# Tuning an antibody Fv against an elongation factor-like protein

Target, a translation elongation factor-like protein from unclassified Chloroflexota (possibly a single domain): MEGYQYVGVVTHYFDRIGVAVILLNDVLYVDDWVLFYGPRTEFEQQVISMQMNHQGVDRGEPGDEIAIKVDEPVREGDEVYLLLDQQQ

Starting antibody Fv: VH: QVHLVQSGSELKKPGASVKVSCKASGYSFIWYAIKWVRQAPGQGLEWMGWIDMNTGKPAYAQGFTGRFVFSLDTSVDTAFLEISSLKTEDTGIYYCATEEFIVSNEDNKLDWISDVWGRGTLVTVSS VL: QSVLTQPPSASGTPGQSVNISCSGSSSNIGSDRVYWYQQLPGTAPKLLIYRNDERLSGVPDRFSGSKSDTSASLAISGLRSEDEADYYCATYDDNGSDGLFGGGTKLTVL

In silico complex, binder last:
């Protein structure tokens, strides 16, 4: 997709607290803007906070599994894209 | 350091209402909820439910979906428990506690860490 | 319906070990994480053990948790007089929608 960079895939979703677990294929920072995209999922949001290894972190790297609060429901297999030139 | 300060004891008659406050201080609350726990005199602990400190959305245990209302005032970081149509069996100590949500990636589970508790608010309902 | 059963009391002498049991079912202990709380007289509960057997930071290593099938146990070694308290097991489902406390065990240290 133009203007987007693939950064990972949703591997789990905790619906009561609105949290997605994402397996990263590329670096992602807190404050980045992302697109969640799948058959029933399409929305953009800013990454407000991120957990990894039972603690808050400022960034995730390829191979990391991270947790992010999401604004709308997501589903396992939904792809995650970084929005290029929209980082504020 | 997170601190929880609960409002003082309440003495009420059956049929009245009460509103217990739980003021939180010390952190950003994106990954936290306030859990409410009841303890009747001489009895054990009873989980009532929780309210998400980020969204203000409550969740109630079975048996607490009627007369019990959790709410949040983000302007003063205070969670509230309101009990309407008080009954004598509502007598007890009402605790608030933080729940930190910790994701366990290895099995896709949540850990519920109740690290900080308020001192409790005694509510006495008597004729 | 769903119940976590604990002995109402337990006792030991200083320096001994004690186990506090928590019996449940496949629908609670069998499928959910087990937590243990300590409540000293006149105080709020304190979390000791989460994720079945993990100690919260600052909890002495003489406290340990275990889980097998539909039962859980809190072991306290090297008993001290300050361990005299009520102890509760608890379970919560994966998403925090439903929770149970055991009836509690009053531990007396002679």

Binder residues are labeled HC (heavy chain) or LC (light chain) and numbered sequentially along each chain. Unlabeled residues belong to the target.

The site combined hydrophobic side chains (F14, I17, V19, V21, A67) with polar and charged ones (D15, R16, S49, Q51, H54, E65, K69). HC CDR1, CDR2 and the long CDR3 made most of the starting contacts. All structures and outcomes here are model predictions, plausible but untested by experiment.

## Mutant 1: HC I30Q, LC N95D

HC I30 packed against S49 and K69, with a backbone hydrogen bond to K69. LC N95 hydrogen-bonded to D15 and rested on R16. Predicted binding was about unchanged, so the starting design remained the running best. LC D95 formed a salt bridge with R16, while HC Q30 only grazed the target, and the two effects may have canceled.

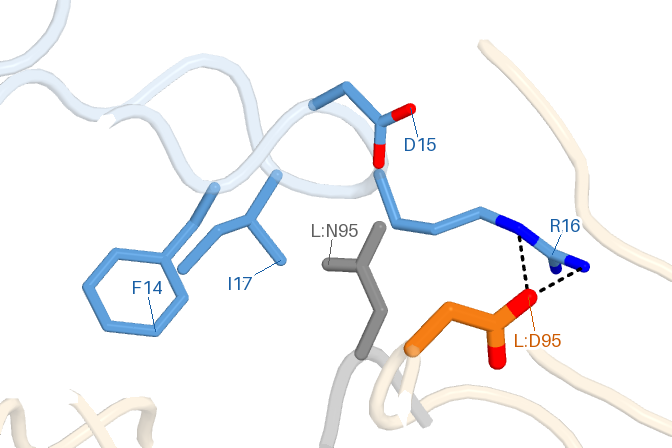
LC N95D near F14, D15, R16 and I17, with the old side chain gray, the new one orange and target residues blue. Here and below, any dashes link polar atoms that lie close in one sampled model; only those that persist from model to model count as bonds in the text.

## Mutant 2: HC N105T, LC S97H

HC N105 lay against E65 and hydrogen-bonded to its backbone, and LC S97 brushed R16. The modelled interaction got stronger, making this the running best. HC T105 packed on V21 as well as E65, and LC H97 settled against R16. Threonine's methyl group probably suited the nonpolar V21, though either substitution could have been responsible.

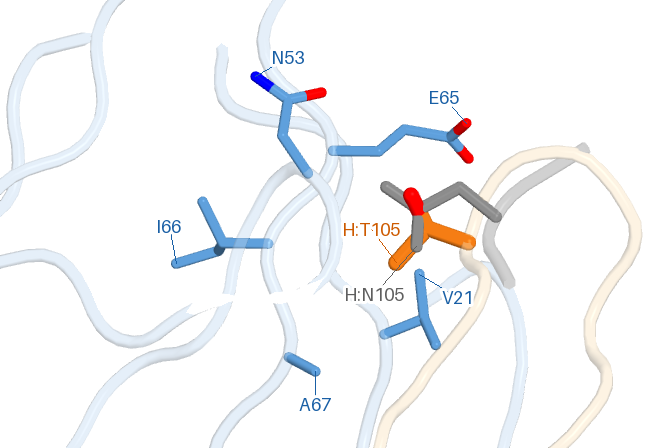
HC N105T beside V21, E65 and A67.

## Mutant 3: HC V103P, HC T105E

HC V103 packed on F14 and A67 and made a backbone hydrogen bond to Q51; HC T105 touched V21 and E65. The result was a large predicted loss, and both substitutions were dropped. The model could not place the antibody reliably. Proline lacks a backbone NH and glutamate could repel E65, so either might have unseated the loop.

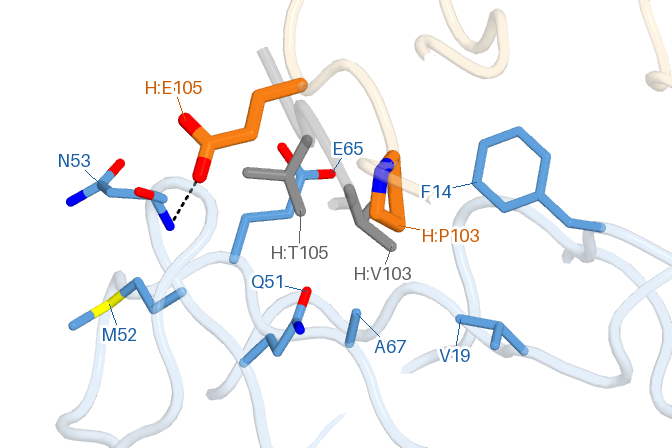
HC V103P and HC T105E with F14, Q51, E65 and A67.

## Mutant 4: HC E106R, HC L110Y

HC E106 hydrogen-bonded to H54, and HC L110 covered F14 and I17. The pair was computed to be unfavorable and was set aside. HC R106 lost the H54 bond and only skimmed E65. HC Y110 reached the same partners as leucine, suggesting that its extra bulk added little.

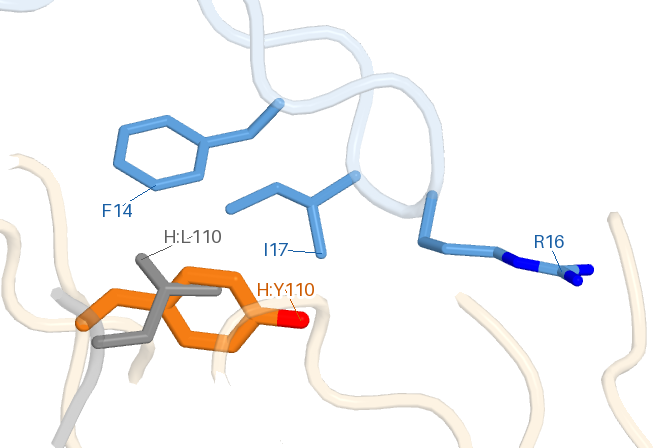
HC L110Y beside F14, R16 and I17.

## Mutant 5: LC R51K, LC D94S

In the running best, LC R51 lightly touched H54 and LC D94 lightly touched F14. These substitutions were predicted to diminish binding and were not kept. LC K51 still grazed H54, while LC S94 had no lasting contact. Such small differences do not explain the result.

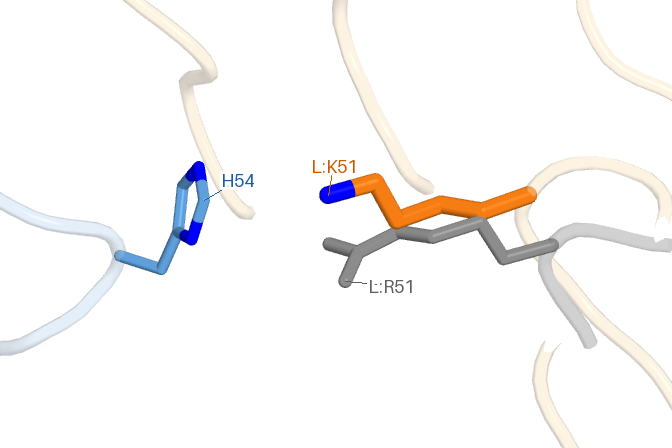
LC R51K near H54.

## Mutant 6: HC W31L, HC K109I

HC W31 spread across V19, S49, Q51, A67, I68 and K69 and hydrogen-bonded to S49, whereas HC K109 merely brushed F14. By the model, this mutant was far less likely to bind, and it was discarded. No dependable bound structure emerged. Leucine has neither the breadth of tryptophan nor its ring NH, making HC W31L the likelier cause.

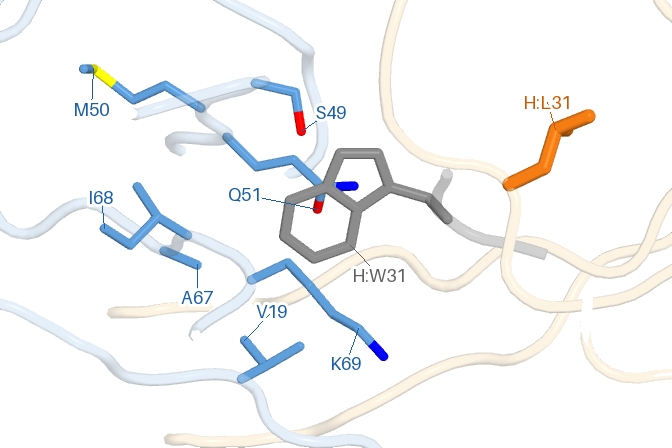
HC W31L with V19, S49, Q51, A67 and K69.

## Mutant 7: HC S104T, HC T105I

HC S104 hydrogen-bonded to H54, and HC T105 sat against V21 and E65. The modelled interaction got weaker, so the running best stood. HC I105 extended its packing to I66, but both HC T104 and the neighboring HC E106 lacked the earlier bonds to H54. Bulkier side chains may have shifted the loop.

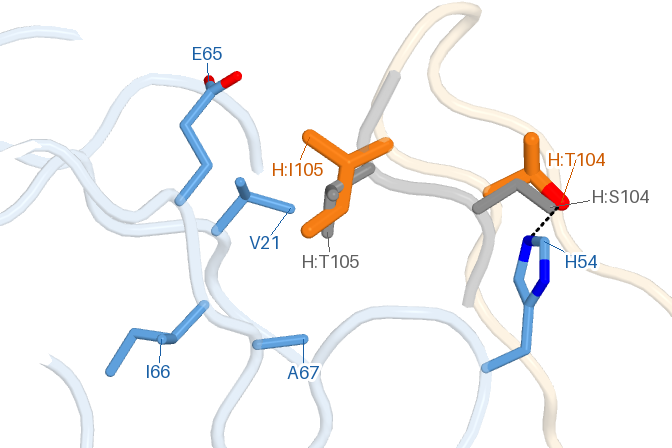
HC S104T and HC T105I near V21, H54, E65 and I66.

## Mutant 8: HC V103S, LC N95M

HC V103 contacted F14, A67 and Q51, and LC N95 hydrogen-bonded to D15. The pair was computed to be strongly unfavorable and went no further. The binding geometry became uncertain. Serine probably offered too little nonpolar surface for F14 and A67, although methionine also could not replace the bond to D15.

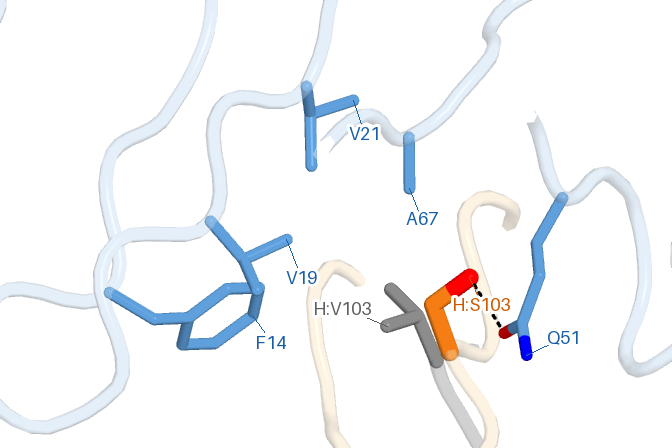
HC V103S among F14, V19, Q51 and A67.

## Mutant 9: HC N54D, HC W112I

HC N54 just reached K69, and HC W112 had no persistent target contact. A predicted gain followed, and this became the running best. HC D54 joined HC D52 in pairing with K69, a plausible electrostatic benefit. HC I112 grazed R16, and LC G96 gained a backbone hydrogen bond to it, while HC W50 left I17. Either substitution may have contributed.

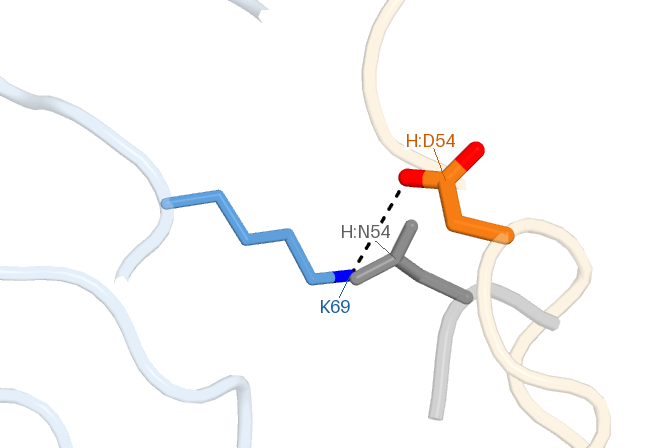
HC N54D beside K69.

## Mutant 10: HC L110W, LC N95R

HC L110 packed on F14 and I17, while LC N95 now only skimmed D15 and R16. The substitutions were predicted to diminish binding sharply and were rejected. HC W110 added contact with R16, but the bonds from LC G96 to R16 and HC E106 to H54 disappeared. Tryptophan may have crowded the site, and LC R95 brought a like charge near R16.

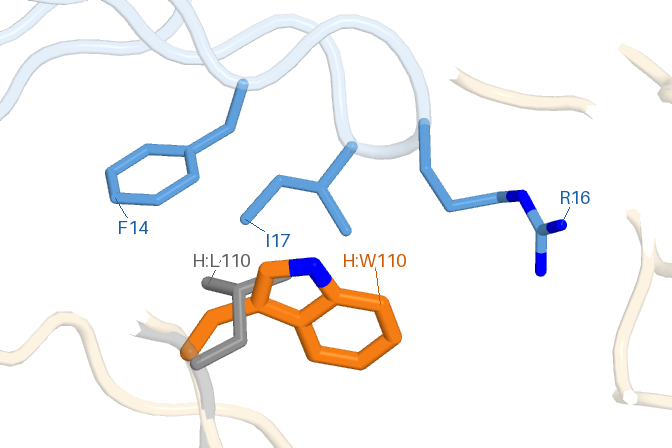
HC L110W with F14, R16 and I17.

## Mutant 11: HC D52S, LC R51G

HC D52 formed a salt bridge with K69, and LC R51 brushed H54. The modelled interaction became much weaker, leaving the running best in place. Neither new residue held on to the target, and HC S104 and HC E106 both lost their bonds to H54. The missing salt bridge probably mattered, and LC R51 may have helped support HC CDR3.

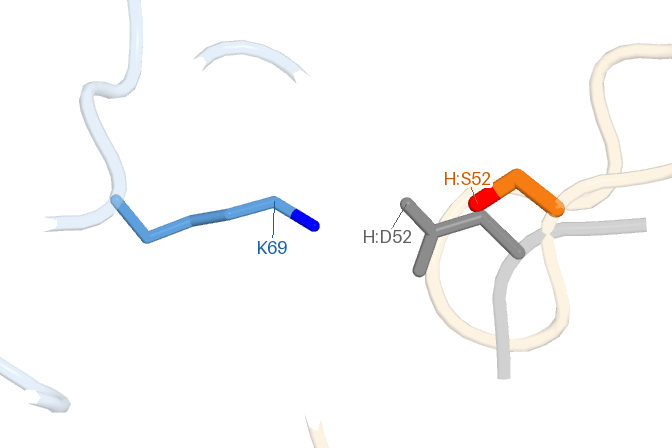
HC D52S near K69.

## Mutant 12: HC W31D, LC H97D

The broad footprint of HC W31 now included M50, while LC H97 lightly touched D15 and R16. This mutant brought a large predicted loss and was abandoned. HC D31 only grazed K69, and LC D97 only grazed R16. HC F101 and HC V103 lost their backbone bonds to Q51, and HC E106 its bond to H54. Together with mutant 6, this suggested that the tryptophan anchored the wider interface.

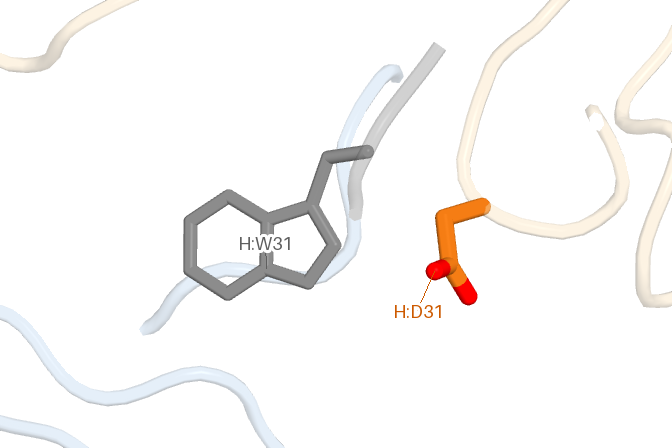
HC W31D, with the old binder laid onto the new pose and no target residue close enough to draw.

## Mutant 13: HC A33G, HC E106T

HC A33 made no steady target contact, and HC E106 hydrogen-bonded to H54. The pair was predicted to boost binding greatly and became the running best. HC G33 still made no contact, and HC T106 only brushed E65. However, HC I30 gained packing on I48 and S49, and HC T105 bonded to the E65 backbone. Removing an acid near E65, or a methyl group from HC CDR1, may have let the loops seat better. The bond from HC E106 to H54 appeared dispensable.

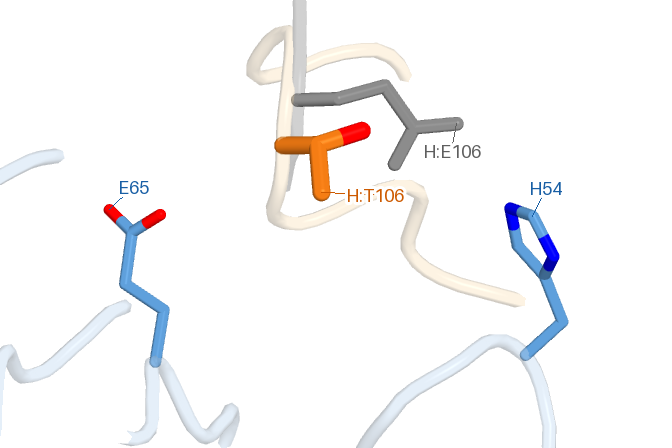
HC E106T near H54 and E65.

## Mutant 14: HC L110V, LC G96N

HC L110 lay on F14 and I17, and the LC G96 backbone bonded to R16. The mutant was less likely to bind, by the model, and was not carried forward. HC V110 kept both partners, but LC N96 lost contact. HC W50 regained I17, while HC I112 left R16 and HC W31 left K69. Glycine may have allowed the backbone shape needed to reach R16, though the shorter valine could also have contributed.

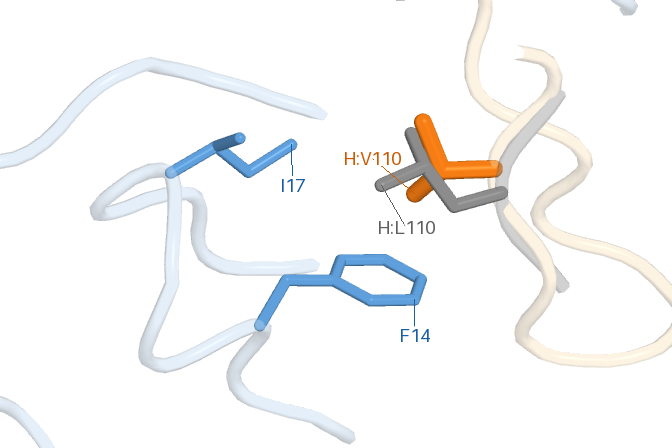
HC L110V beside F14 and I17.

## Mutant 15: HC N108S, LC Y92W

HC N108 rested on H12, and LC Y92 brushed R16. The substitutions were computed to be highly unfavorable and were dropped. HC S108 still met H12, and both LC W92 and HC F101 packed on R16. Yet HC I30 lost its packing on I48 and S49 and its bond to K69. The larger ring may have tilted the antibody, but the local contacts gave no clear explanation.

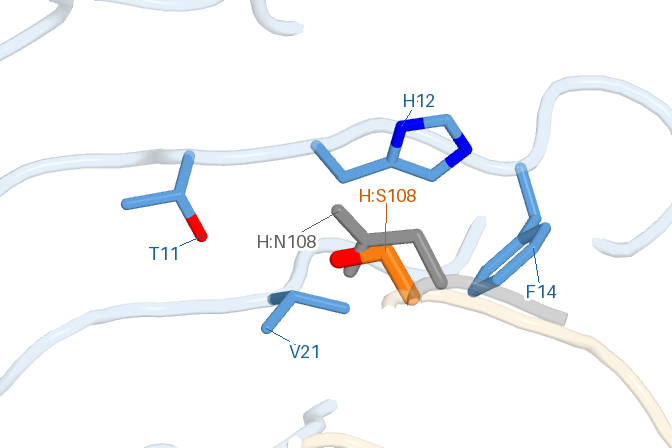
HC N108S with T11, H12, F14 and V21.

## Mutant 16: HC F101L, HC D111Y

HC F101 packed on I17 and made a backbone bond to Q51, while HC D111 skimmed H54. Predicted binding diminished greatly, so the running best was retained. HC Y111 packed on H54 and HC W50 on I17, but HC L101 scarcely reached I17 or Q51. HC I30 lost its I48 contact and K69 bond, and HC I112 left R16. The phenyl ring may have held the loop in register, unless the added tyrosine displaced it.

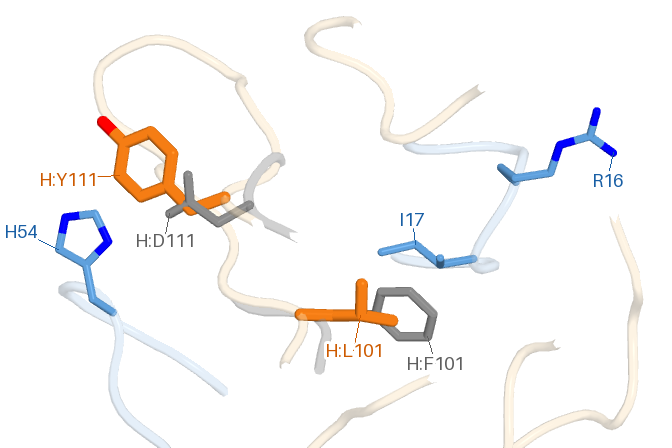
HC F101L and HC D111Y near R16, I17 and H54.

## Mutant 17: HC D54W, HC V103T

HC D54 packed and formed a salt bridge with K69; HC V103 contacted F14, A67 and Q51. The modelled interaction stayed about the same, and the running best was unchanged. HC W54 traded the salt bridge for packing on I48 and K69. HC T103 kept valine's contacts and added a hydrogen bond to Q51. HC W31 shifted from K69 to M50, and HC I30 lost its K69 bond. Threonine's branched, valine-like shape probably explained why it was tolerated.

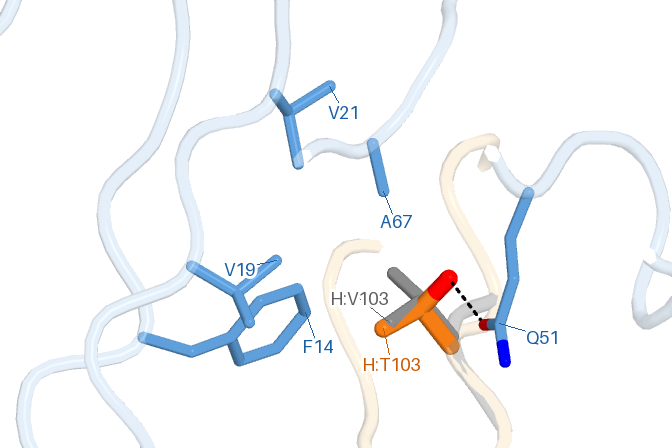
HC V103T among F14, V19, Q51 and A67.

## The final design

Mutant 13 was the overall best, carrying HC A33G, HC N54D, HC N105T, HC E106T, HC W112I and LC S97H. It showed a large predicted gain over the start, with a confidently modelled interface.

Final sequence: VH: QVHLVQSGSELKKPGASVKVSCKASGYSFIWYGIKWVRQAPGQGLEWMGWIDMDTGKPAYAQGFTGRFVFSLDTSVDTAFLEISSLKTEDTGIYYCATEEFIVSTTDNKLDIISDVWGRGTLVTVSS VL: QSVLTQPPSASGTPGQSVNISCSGSSSNIGSDRVYWYQQLPGTAPKLLIYRNDERLSGVPDRFSGSKSDTSASLAISGLRSEDEADYYCATYDDNGHDGLFGGGTKLTVL

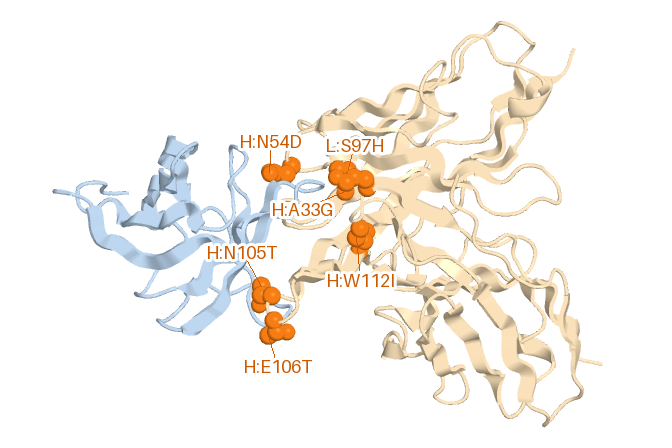
The final complex, with the target pale blue, the binder pale orange and side chains that differ from the start as orange spheres.

## What the predictions favor

Because substitutions came in pairs, preferences at single positions remain inferences. The predictions favored a broad aromatic anchor, HC W31, across V19, S49, Q51 and A67, with the hydrophobic HC I30 beside it. Nearby, K69 called for an acid at HC 52, while HC 54 accepted aspartate or tryptophan.

In HC CDR3, the model preferred phenylalanine at HC 101 and a small branched side chain at HC 103, both making backbone bonds to Q51. It also favored serine at HC 104 for H54, threonines at HC 105 and HC 106 near E65, and leucine at HC 110 over F14 and I17. LC G96 and LC H97 suited the loop bearing D15 and R16.

The changes to avoid were shrinking HC W31, putting proline or serine at HC 103, resizing HC L110, removing the HC D52 charge and crowding R16. Added local contact seldom made up for disturbing these core interactions in the model.